The target is a META domain-containing protein from Roseovarius.

Target sequence: MKELAAIIAALLSLNTCQKDETVTAYGGMGSWQLSKVSNTQVQQNIVLQLGAHGDVSVITPCTVMTARQIAPYPWFQLDDVREYSRNCPPTSVDTRAVSTIRRATLVEVVGDVLILSTDNDFDLEFSRRN

Starting binder sequence: DLSEELAELIRELADLMSKYPFDPRMRRIIRPFAEALEQLRRMPPSPDSDRRYRRLRKVLDRRIRRLEKLLREEREDDEDDD

Predicted starting complex, target first:
């Protein structure tokens, strides 16, 4: 137990220049295109945008969501959610994607791949947009 | 048992850090996972904390594998310059 506490203290003493502790500071900044839902390739035009100060936008053909990311990486948690729907049916892919993103609790970014995961191990995989 | 799993994972992070001690990308990756593991260690044991641990471990394992692959490829490229 004391050995573990010493290791944790040493690891936590690592210095970074990041003031924003969300995924944006750890490679997440920018626009991301949804490419897979639970390892199944998808073609839906659903874009996740991650910006400074925890700004988050989800843009689909019929739904726009804005929010603020408040959890430190690798946790993911949205606050201040606003949705603007344009006659989306409740069962649309756009509505379900936004709902799933709102329920995500973990985020992973390596290079050009971003993965959001829900508590039920449901993964949304995104590719970086240029 | 959760305490033992956390201890093992934290030792894996320390081992990874010792393999690449001069790479600042390693520090940027390890610190937030160390903070996340510390948060879980402070949580009271519950089915919720166990679930969060298992999910965090899956994400970290994928992250470590991808990072080690990238670092290995960079080392191979550097050898060609000598």
């Amino acid at each position: 137990m004391k050995e573990l506490a010493a290791i944790i203290a040493a690891l936590l003493s690592l210095n970074t220049c990041q003031k924003d502790e969300t995924v944006t500071a750890y490679g997440g900044m920018g626009s991301w295109q949804l490419s897979k839902v639970s390892n199944t390739q998808v073609q839906q035009n659903i874009v996740l945008q991650l910006g400074a100060h925890g700004d988050v936008s989800v843009i689909t053909p019929c739904t726009v969501m804005t929010a603020r990311q408040i959890a430190p990486y690798p946790w993911f948690q949205l606050d201040d959610v606003r949705e603007y729907s344009r006659n989306c049916p409740p069962t649309s892919v756009d509505t379900r994607a936004v709902s799933t993103i709102r329920r995500a609790t973990l985020v992973e970014v390596v290079g050009d791949v971003l993965i959001l995961s829900t508590d039920n191990d449901f993964d949304l995989e995104f590719s970086r947009r240029n | 048992d959760l305490s033992e799993e956390l201890a093992e994972l934290i030792r894996e992070l320390a081992d990874l850090m010792s393999k690449y001690p001069f790479d600042p990308r390693m520090r940027r990756i390890i610190r937030p996972f160390a903070e996340a593991l510390e948060q879980l260690r402070r949580m009271p044991p519950s089915p919720d904390s166990d679930r969060r641990y298992r999910r965090l471990r899956k994400v970290l394992d994928r992250r470590i594998r991808r990072l080690e692959k990238l670092l290995r490829e960079e080392r191979e490229d550097d050898e060609d310059d000598d």

All structures and effects on binding described here are a prediction model's estimates, presumably reasonable, but never measured.

## Round 1

Problem: The starting binder is the first baseline. What happens when its helix 2 takes R to E at position 31 and F to I at position 33?

Solution: Predicted binding is reduced. In the baseline, binder R31 hydrogen-bonds to the backbone of target L12 and L14, while binder F33 rests against target Y73 and P74. The edited binder cannot be placed reliably, and either edit could be responsible.

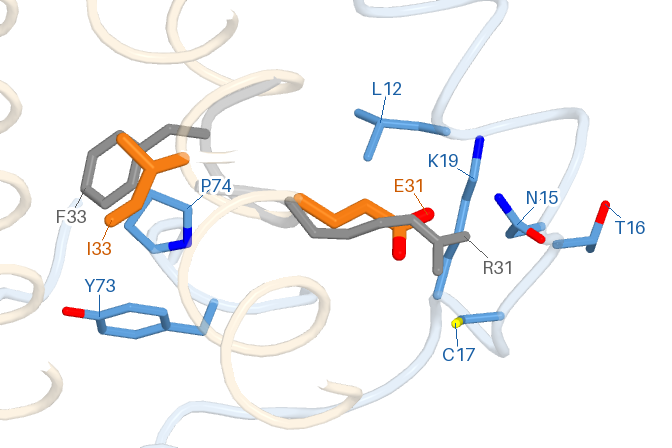
R to E at position 31 and F to I at position 33 near target L12, Y73 and P74, with old side chains gray, new ones orange and target residues blue. These views use one predicted model apiece and draw its polar contacts as dashes; only those that persist from model to model count as bonds in the text.

## Round 2

Problem: How does F to L at position 33 fare alone?

Solution: It is predicted to weaken binding, and the model finds no dependable arrangement of the complex. Leucine is still hydrophobic, which suggests that target Y73 and P74 also favor the size or flat face of an aromatic ring.

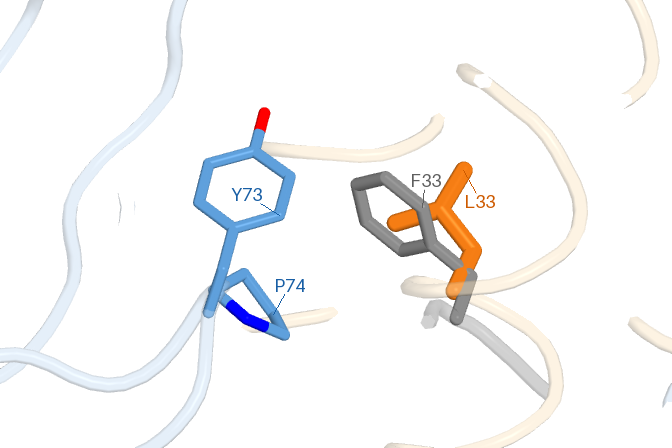
F to L at position 33, with target Y73 and P74.

## Round 3

Problem: What follows from R to I at position 63, in helix 3?

Solution: Predicted binding is greatly improved. Binder R63 hydrogen-bonds to the backbone of target V109 and touches V110. Isoleucine gives up that bond and packs against target E108 and V110, so a compact hydrophobic group probably suits this strand better than a buried charge. Elsewhere, binder R31 gains a salt bridge to target E21, while binder R28 loses its bond to target A25. This design becomes the baseline.

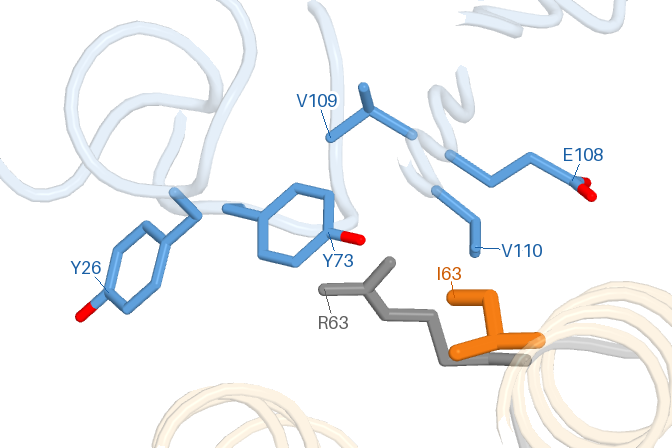
R to I at position 63, with target E108, V109 and V110.

## Round 4

Problem: What does P to Y at position 32, in helix 2, do?

Solution: It is predicted to destabilize the complex severely. Binder P32 nestles against target Y26 and Y73, and proline rings often stack well on aromatic faces. A tyrosine may be too bulky here, though the model gives no trustworthy structure to check. The edit is dropped.

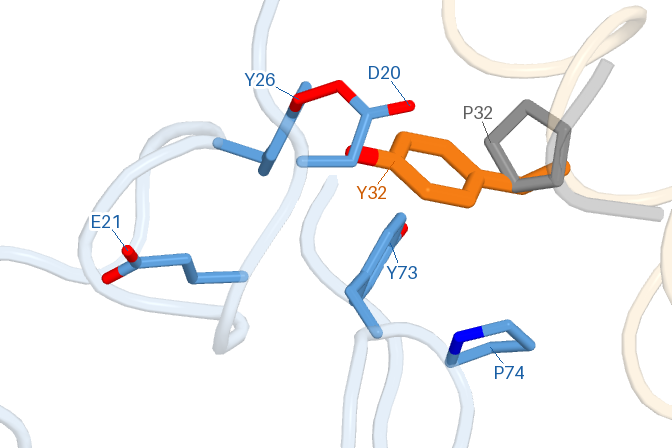
P to Y at position 32, with target Y26, Y73 and P74.

## Round 5

Problem: How does the baseline respond to A to L at position 36, in helix 2?

Solution: The binder is much less likely to bind, by the model. Both alanine and leucine contact target P74 and W75, so the contacts alone do not explain the result. Perhaps the helix lies too close to this target loop to fit a larger side chain comfortably. A36 stays.

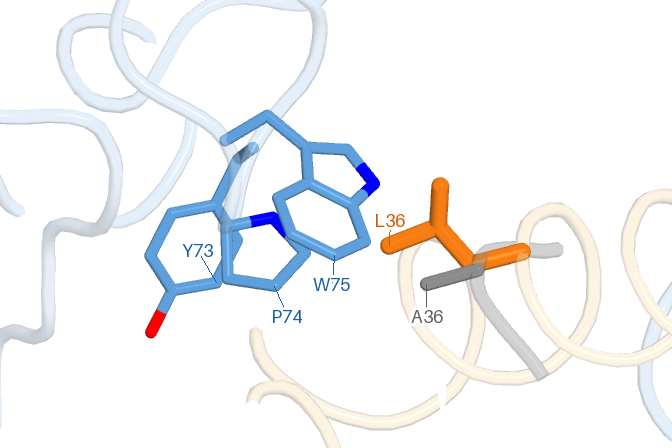
A to L at position 36, with target P74 and W75.

## Round 6

Problem: Helix 3 takes R to L at position 55 and R to A at position 66. What is the effect?

Solution: The pair is predicted to be very harmful. Binder R55 hydrogen-bonds to target T105 and the backbone of S117 and T118, and forms salt bridges with D119 and D121. Leucine merely packs against target L106 and S117. At binder position 66, alanine keeps contact with target V110 but loses the salt bridge to E108, and the binder shifts. Both edits remove positive charge from an acidic surface, a plausible cost, but their shares are unknown.

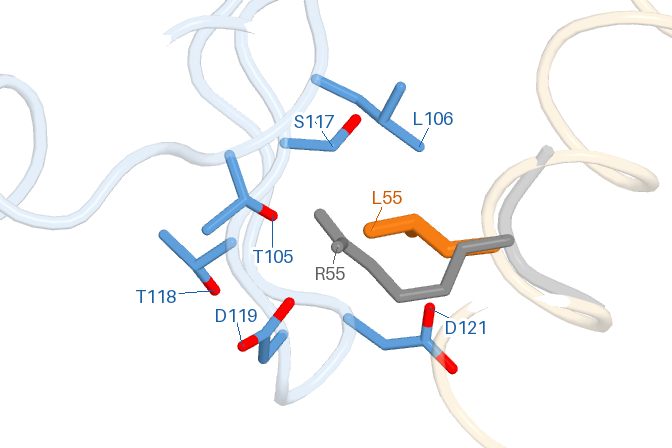
R to L at position 55, with target T105, L106, S117, T118, D119 and D121.

## Round 7

Problem: What comes of F to Q at position 33?

Solution: Predicted binding is sharply reduced. In this baseline, binder F33 sits against target P74, whereas glutamine only grazes Y73 and P74. Since leucine also fares worse, the aromatic ring itself probably matters. F33 is kept.

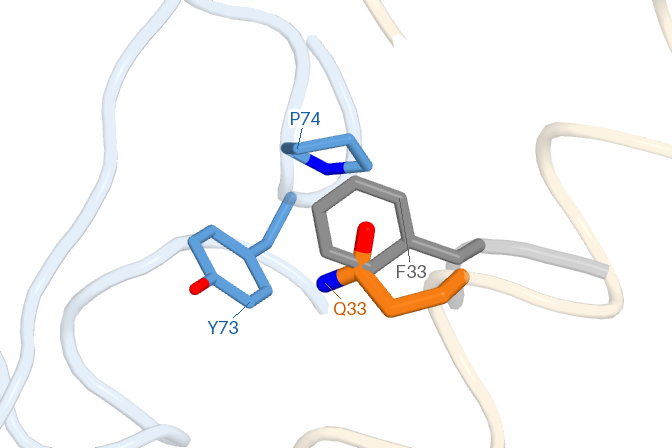
F to Q at position 33, with target Y73 and P74.

## Round 8

Problem: What if M to W at position 17, in helix 1, accompanies P to Y at position 32?

Solution: Together they are predicted to weaken binding greatly. Binder M17 lies against target L11 and L14, and binder P32 against target Y26 and Y73, but the variant has no reliable placement. The edit at position 32 is already very costly alone, so little can be learned about the tryptophan.

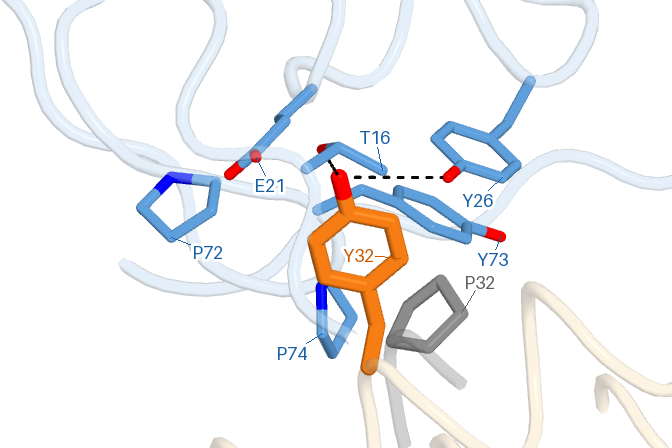
P to Y at position 32, with target Y26, P72, Y73 and P74.

## Round 9

Problem: How do I to M at position 10, in helix 1, and K to D at position 58, in helix 3, fare?

Solution: They are predicted to destabilize the complex. Binder I10 packs against target L4 and I8, while methionine only brushes L4. Binder K58 just reaches target D121, and aspartate makes no lasting contact. Binder M17 and I30 also lose contact with target L14. Looser packing or an acid near an acidic surface could be the cause. Neither edit is kept.

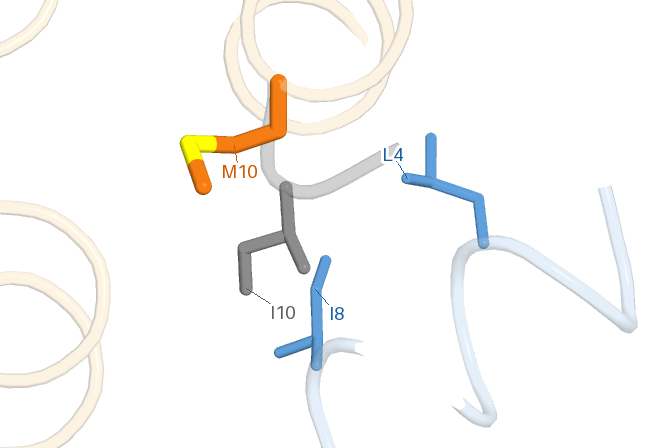
I to M at position 10, with target L4 and I8 and the old binder overlaid on the new pose.

## Round 10

Problem: What results from F to I at position 33 with V to A at position 59, in helix 3?

Solution: Predicted binding is heavily reduced. Binder I33 still meets target P74, as phenylalanine does. Binder V59 packs against target E108, while alanine makes only faint contact with L106 and E108. Earlier rounds make the missing ring a suspect, but neither edit is tested alone.

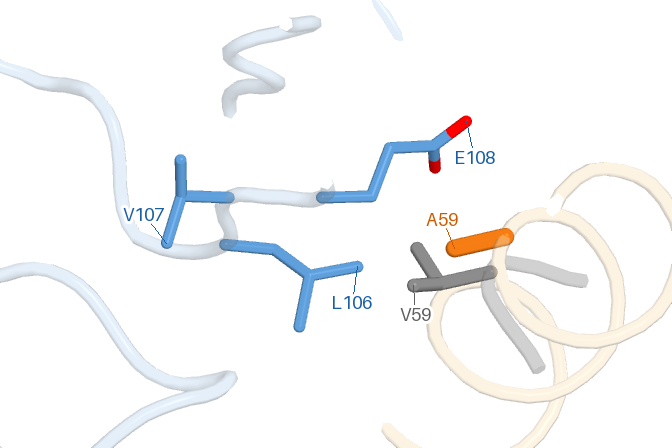
V to A at position 59, with target L106, V107 and E108.

## Round 11

Problem: What happens with R to F at position 62 and R to P at position 66, both in helix 3?

Solution: By the model, this binder is far less likely to bind. Binder R62 forms salt bridges with target E108 and D123, and binder R66 pairs with target E108 and touches V110. Neither replacement holds a stable contact, and the binder sits in a different orientation. Lost charge pairing may contribute, as may proline's tendency to disrupt a helix.

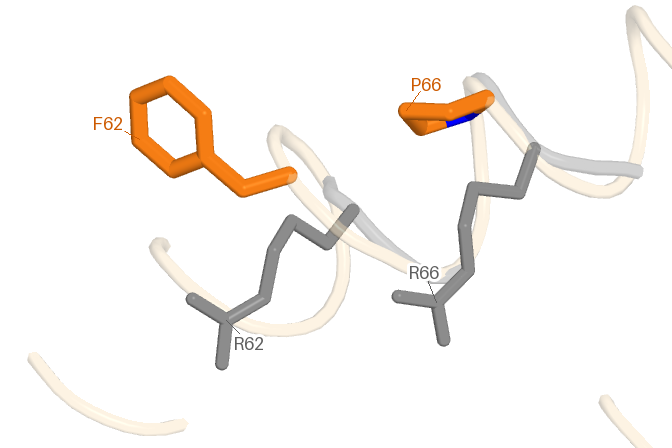
R to F at position 62 and R to P at position 66, with the old binder overlaid on the new pose and no target residue near enough to show.

## Round 12

Problem: Helix 3 takes R to D at position 52 and V to A at position 59. How does this compare with the baseline?

Solution: The pair is predicted to strengthen binding. Binder R52 hardly reaches target W75, whereas aspartate packs against it, despite lying near the like charge of target D119. Alanine at binder position 59 retains valine's contact with target E108. The binder shifts: its R28 regains the bond to target A25, and its R51 and R62 pack against target D119 and I115, respectively, while some helix 1 contacts disappear.

Smaller side chains may let helix 3 settle better, but neither edit can be credited alone. Both join I63 in the new baseline.

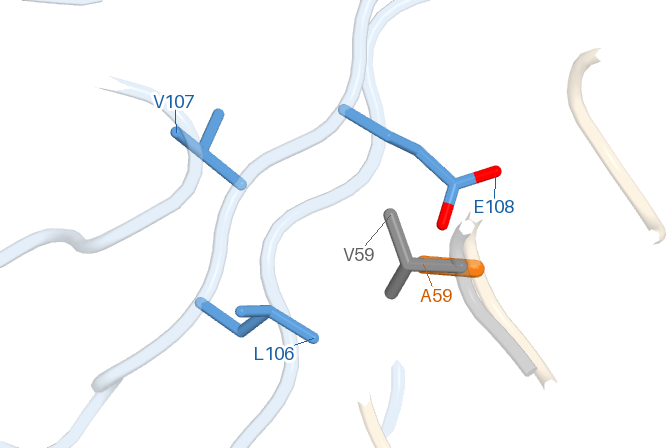
V to A at position 59, with target L106, V107 and E108.

## Round 13

Problem: What is the effect of R to Q at position 66?

Solution: The edit is predicted to be harmful. Binder R66 forms a salt bridge with target E108 and lies along V110 and V113. Glutamine keeps only the V110 contact, and the binder shifts, losing the salt bridge from its K58 to target D121. Arginine's charge and reach both seem useful, and it stays.

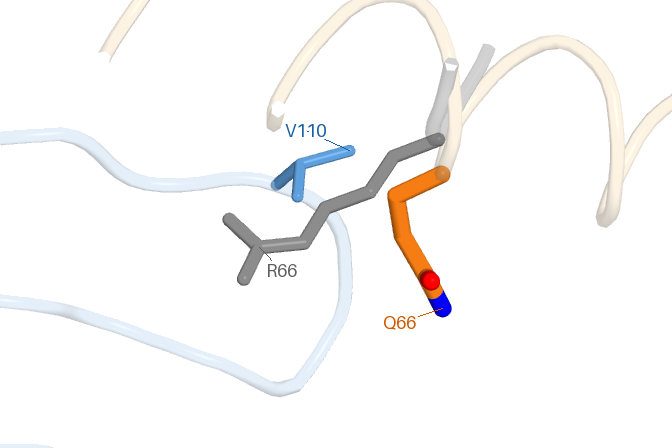
R to Q at position 66, with target V110 and the old binder overlaid on the new pose.

## Round 14

Problem: How does P to Y at position 32 fare with R to L at position 66?

Solution: Predicted binding is drastically reduced, and the binder's position becomes uncertain. The edits remove the proline that meets target Y26 and Y73 and the arginine that pairs with target E108. Leucine cannot form a salt bridge, but the tyrosine alone could account for the outcome.

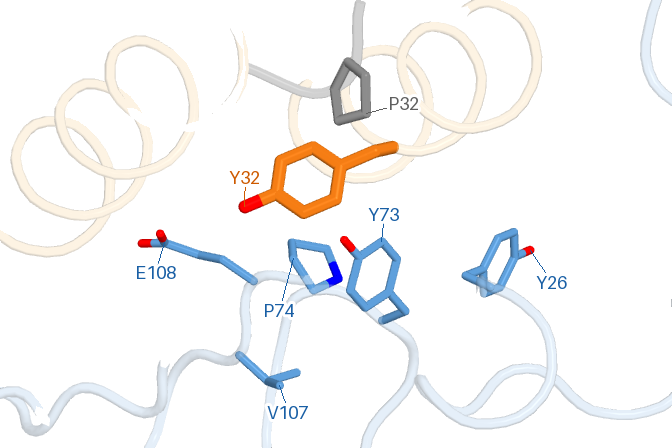
P to Y at position 32, with target Y26, Y73 and P74.

## Round 15

Problem: What does P to Y at position 32 do by itself on the current baseline?

Solution: It is again predicted to weaken binding greatly, with no credible placement of the binder. The edits at binder positions 52 and 59 do not appear to relax the preference for proline beside target Y26 and Y73.

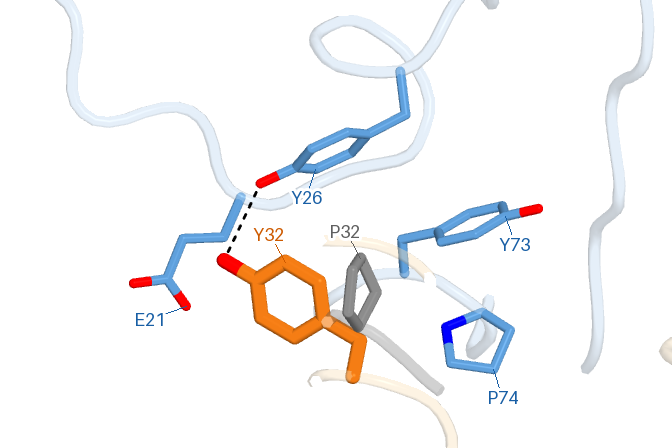
P to Y at position 32, with target E21, Y26, Y73 and P74.

## Round 16

Problem: What follows when P to Y at position 32 is combined with A to F at position 36?

Solution: The combination is predicted to destabilize the complex strongly. Binder P32 and A36 together cover target Y26, Y73, P74 and W75, yet neither aromatic replacement keeps a consistent contact. This fits the idea that both sites have little spare room, although the phenylalanine's own effect is unknown.

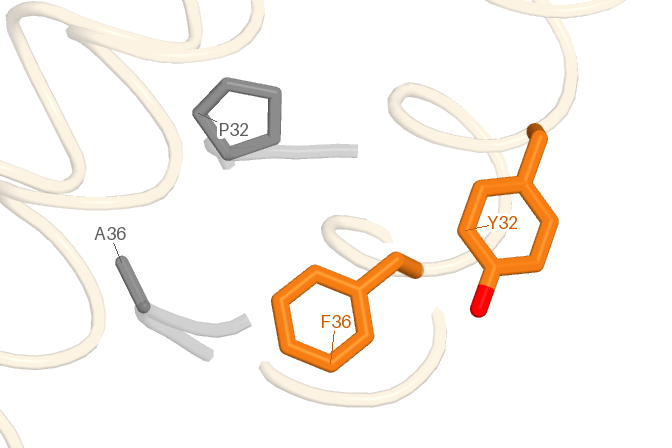
P to Y at position 32 and A to F at position 36, with the old binder overlaid on the new pose and no target residue near enough to show.

## Round 17

Problem: What happens when helix 3 takes R to M at position 51 and I to R at position 63?

Solution: Binding is much less likely, by the model. Binder R51 packs against target D119, which methionine scarcely reaches. Arginine at binder position 63 hydrogen-bonds to target Y73 and the V109 backbone and still touches V110, but lacks isoleucine's packing on E108. Binder L67 also loses target V110. The result agrees with round 3's preference for isoleucine, though methionine may share the blame.

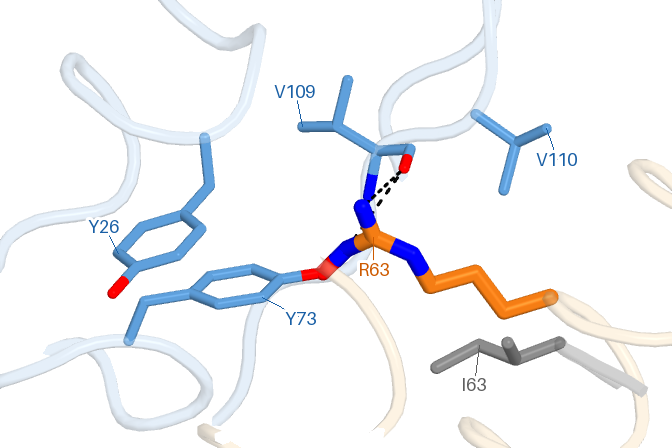
I to R at position 63, with target Y73, V109 and V110 and the old binder overlaid on the new pose.

## What the predictions favor

The best design comes from round 12, and its predicted binding is greatly improved over the start, with a confidently modelled interface. It carries R to D at position 52, V to A at position 59 and R to I at position 63.

Final binder sequence: DLSEELAELIRELADLMSKYPFDPRMRRIIRPFAEALEQLRRMPPSPDSDRDYRRLRKALDRIIRRLEKLLREEREDDEDDD

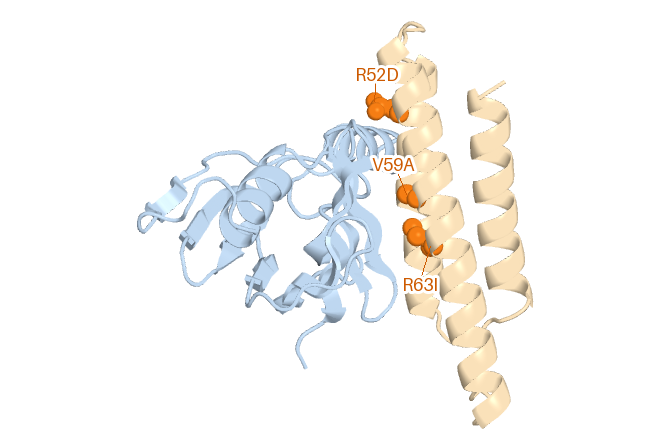
The final complex, with the target pale blue, the binder pale orange and the side chains that differ from the start as orange spheres.

Against target Y26, Y73, P74 and W75, the predictions favor a close fit from binder helix 2: proline at position 32, phenylalanine at 33 and a small alanine at 36. Binder Q39, L40 and L56 also contact target W75, though they go untested.

Along the target's strands, they favor a hydrophobic isoleucine at binder position 63, against target E108 and V110, and arginine at 66 to pair with E108. Binder R55, K58 and R62 meet target D119, D121, E108 and D123 and look worth keeping, although they are only edited in combinations. Binder D52 and A59 are supported only as a pair.

The predictions argue against added bulk at binder positions 32 and 36, losing the ring at 33, returning arginine to 63, and removing the positive charges that pair with the target's acids.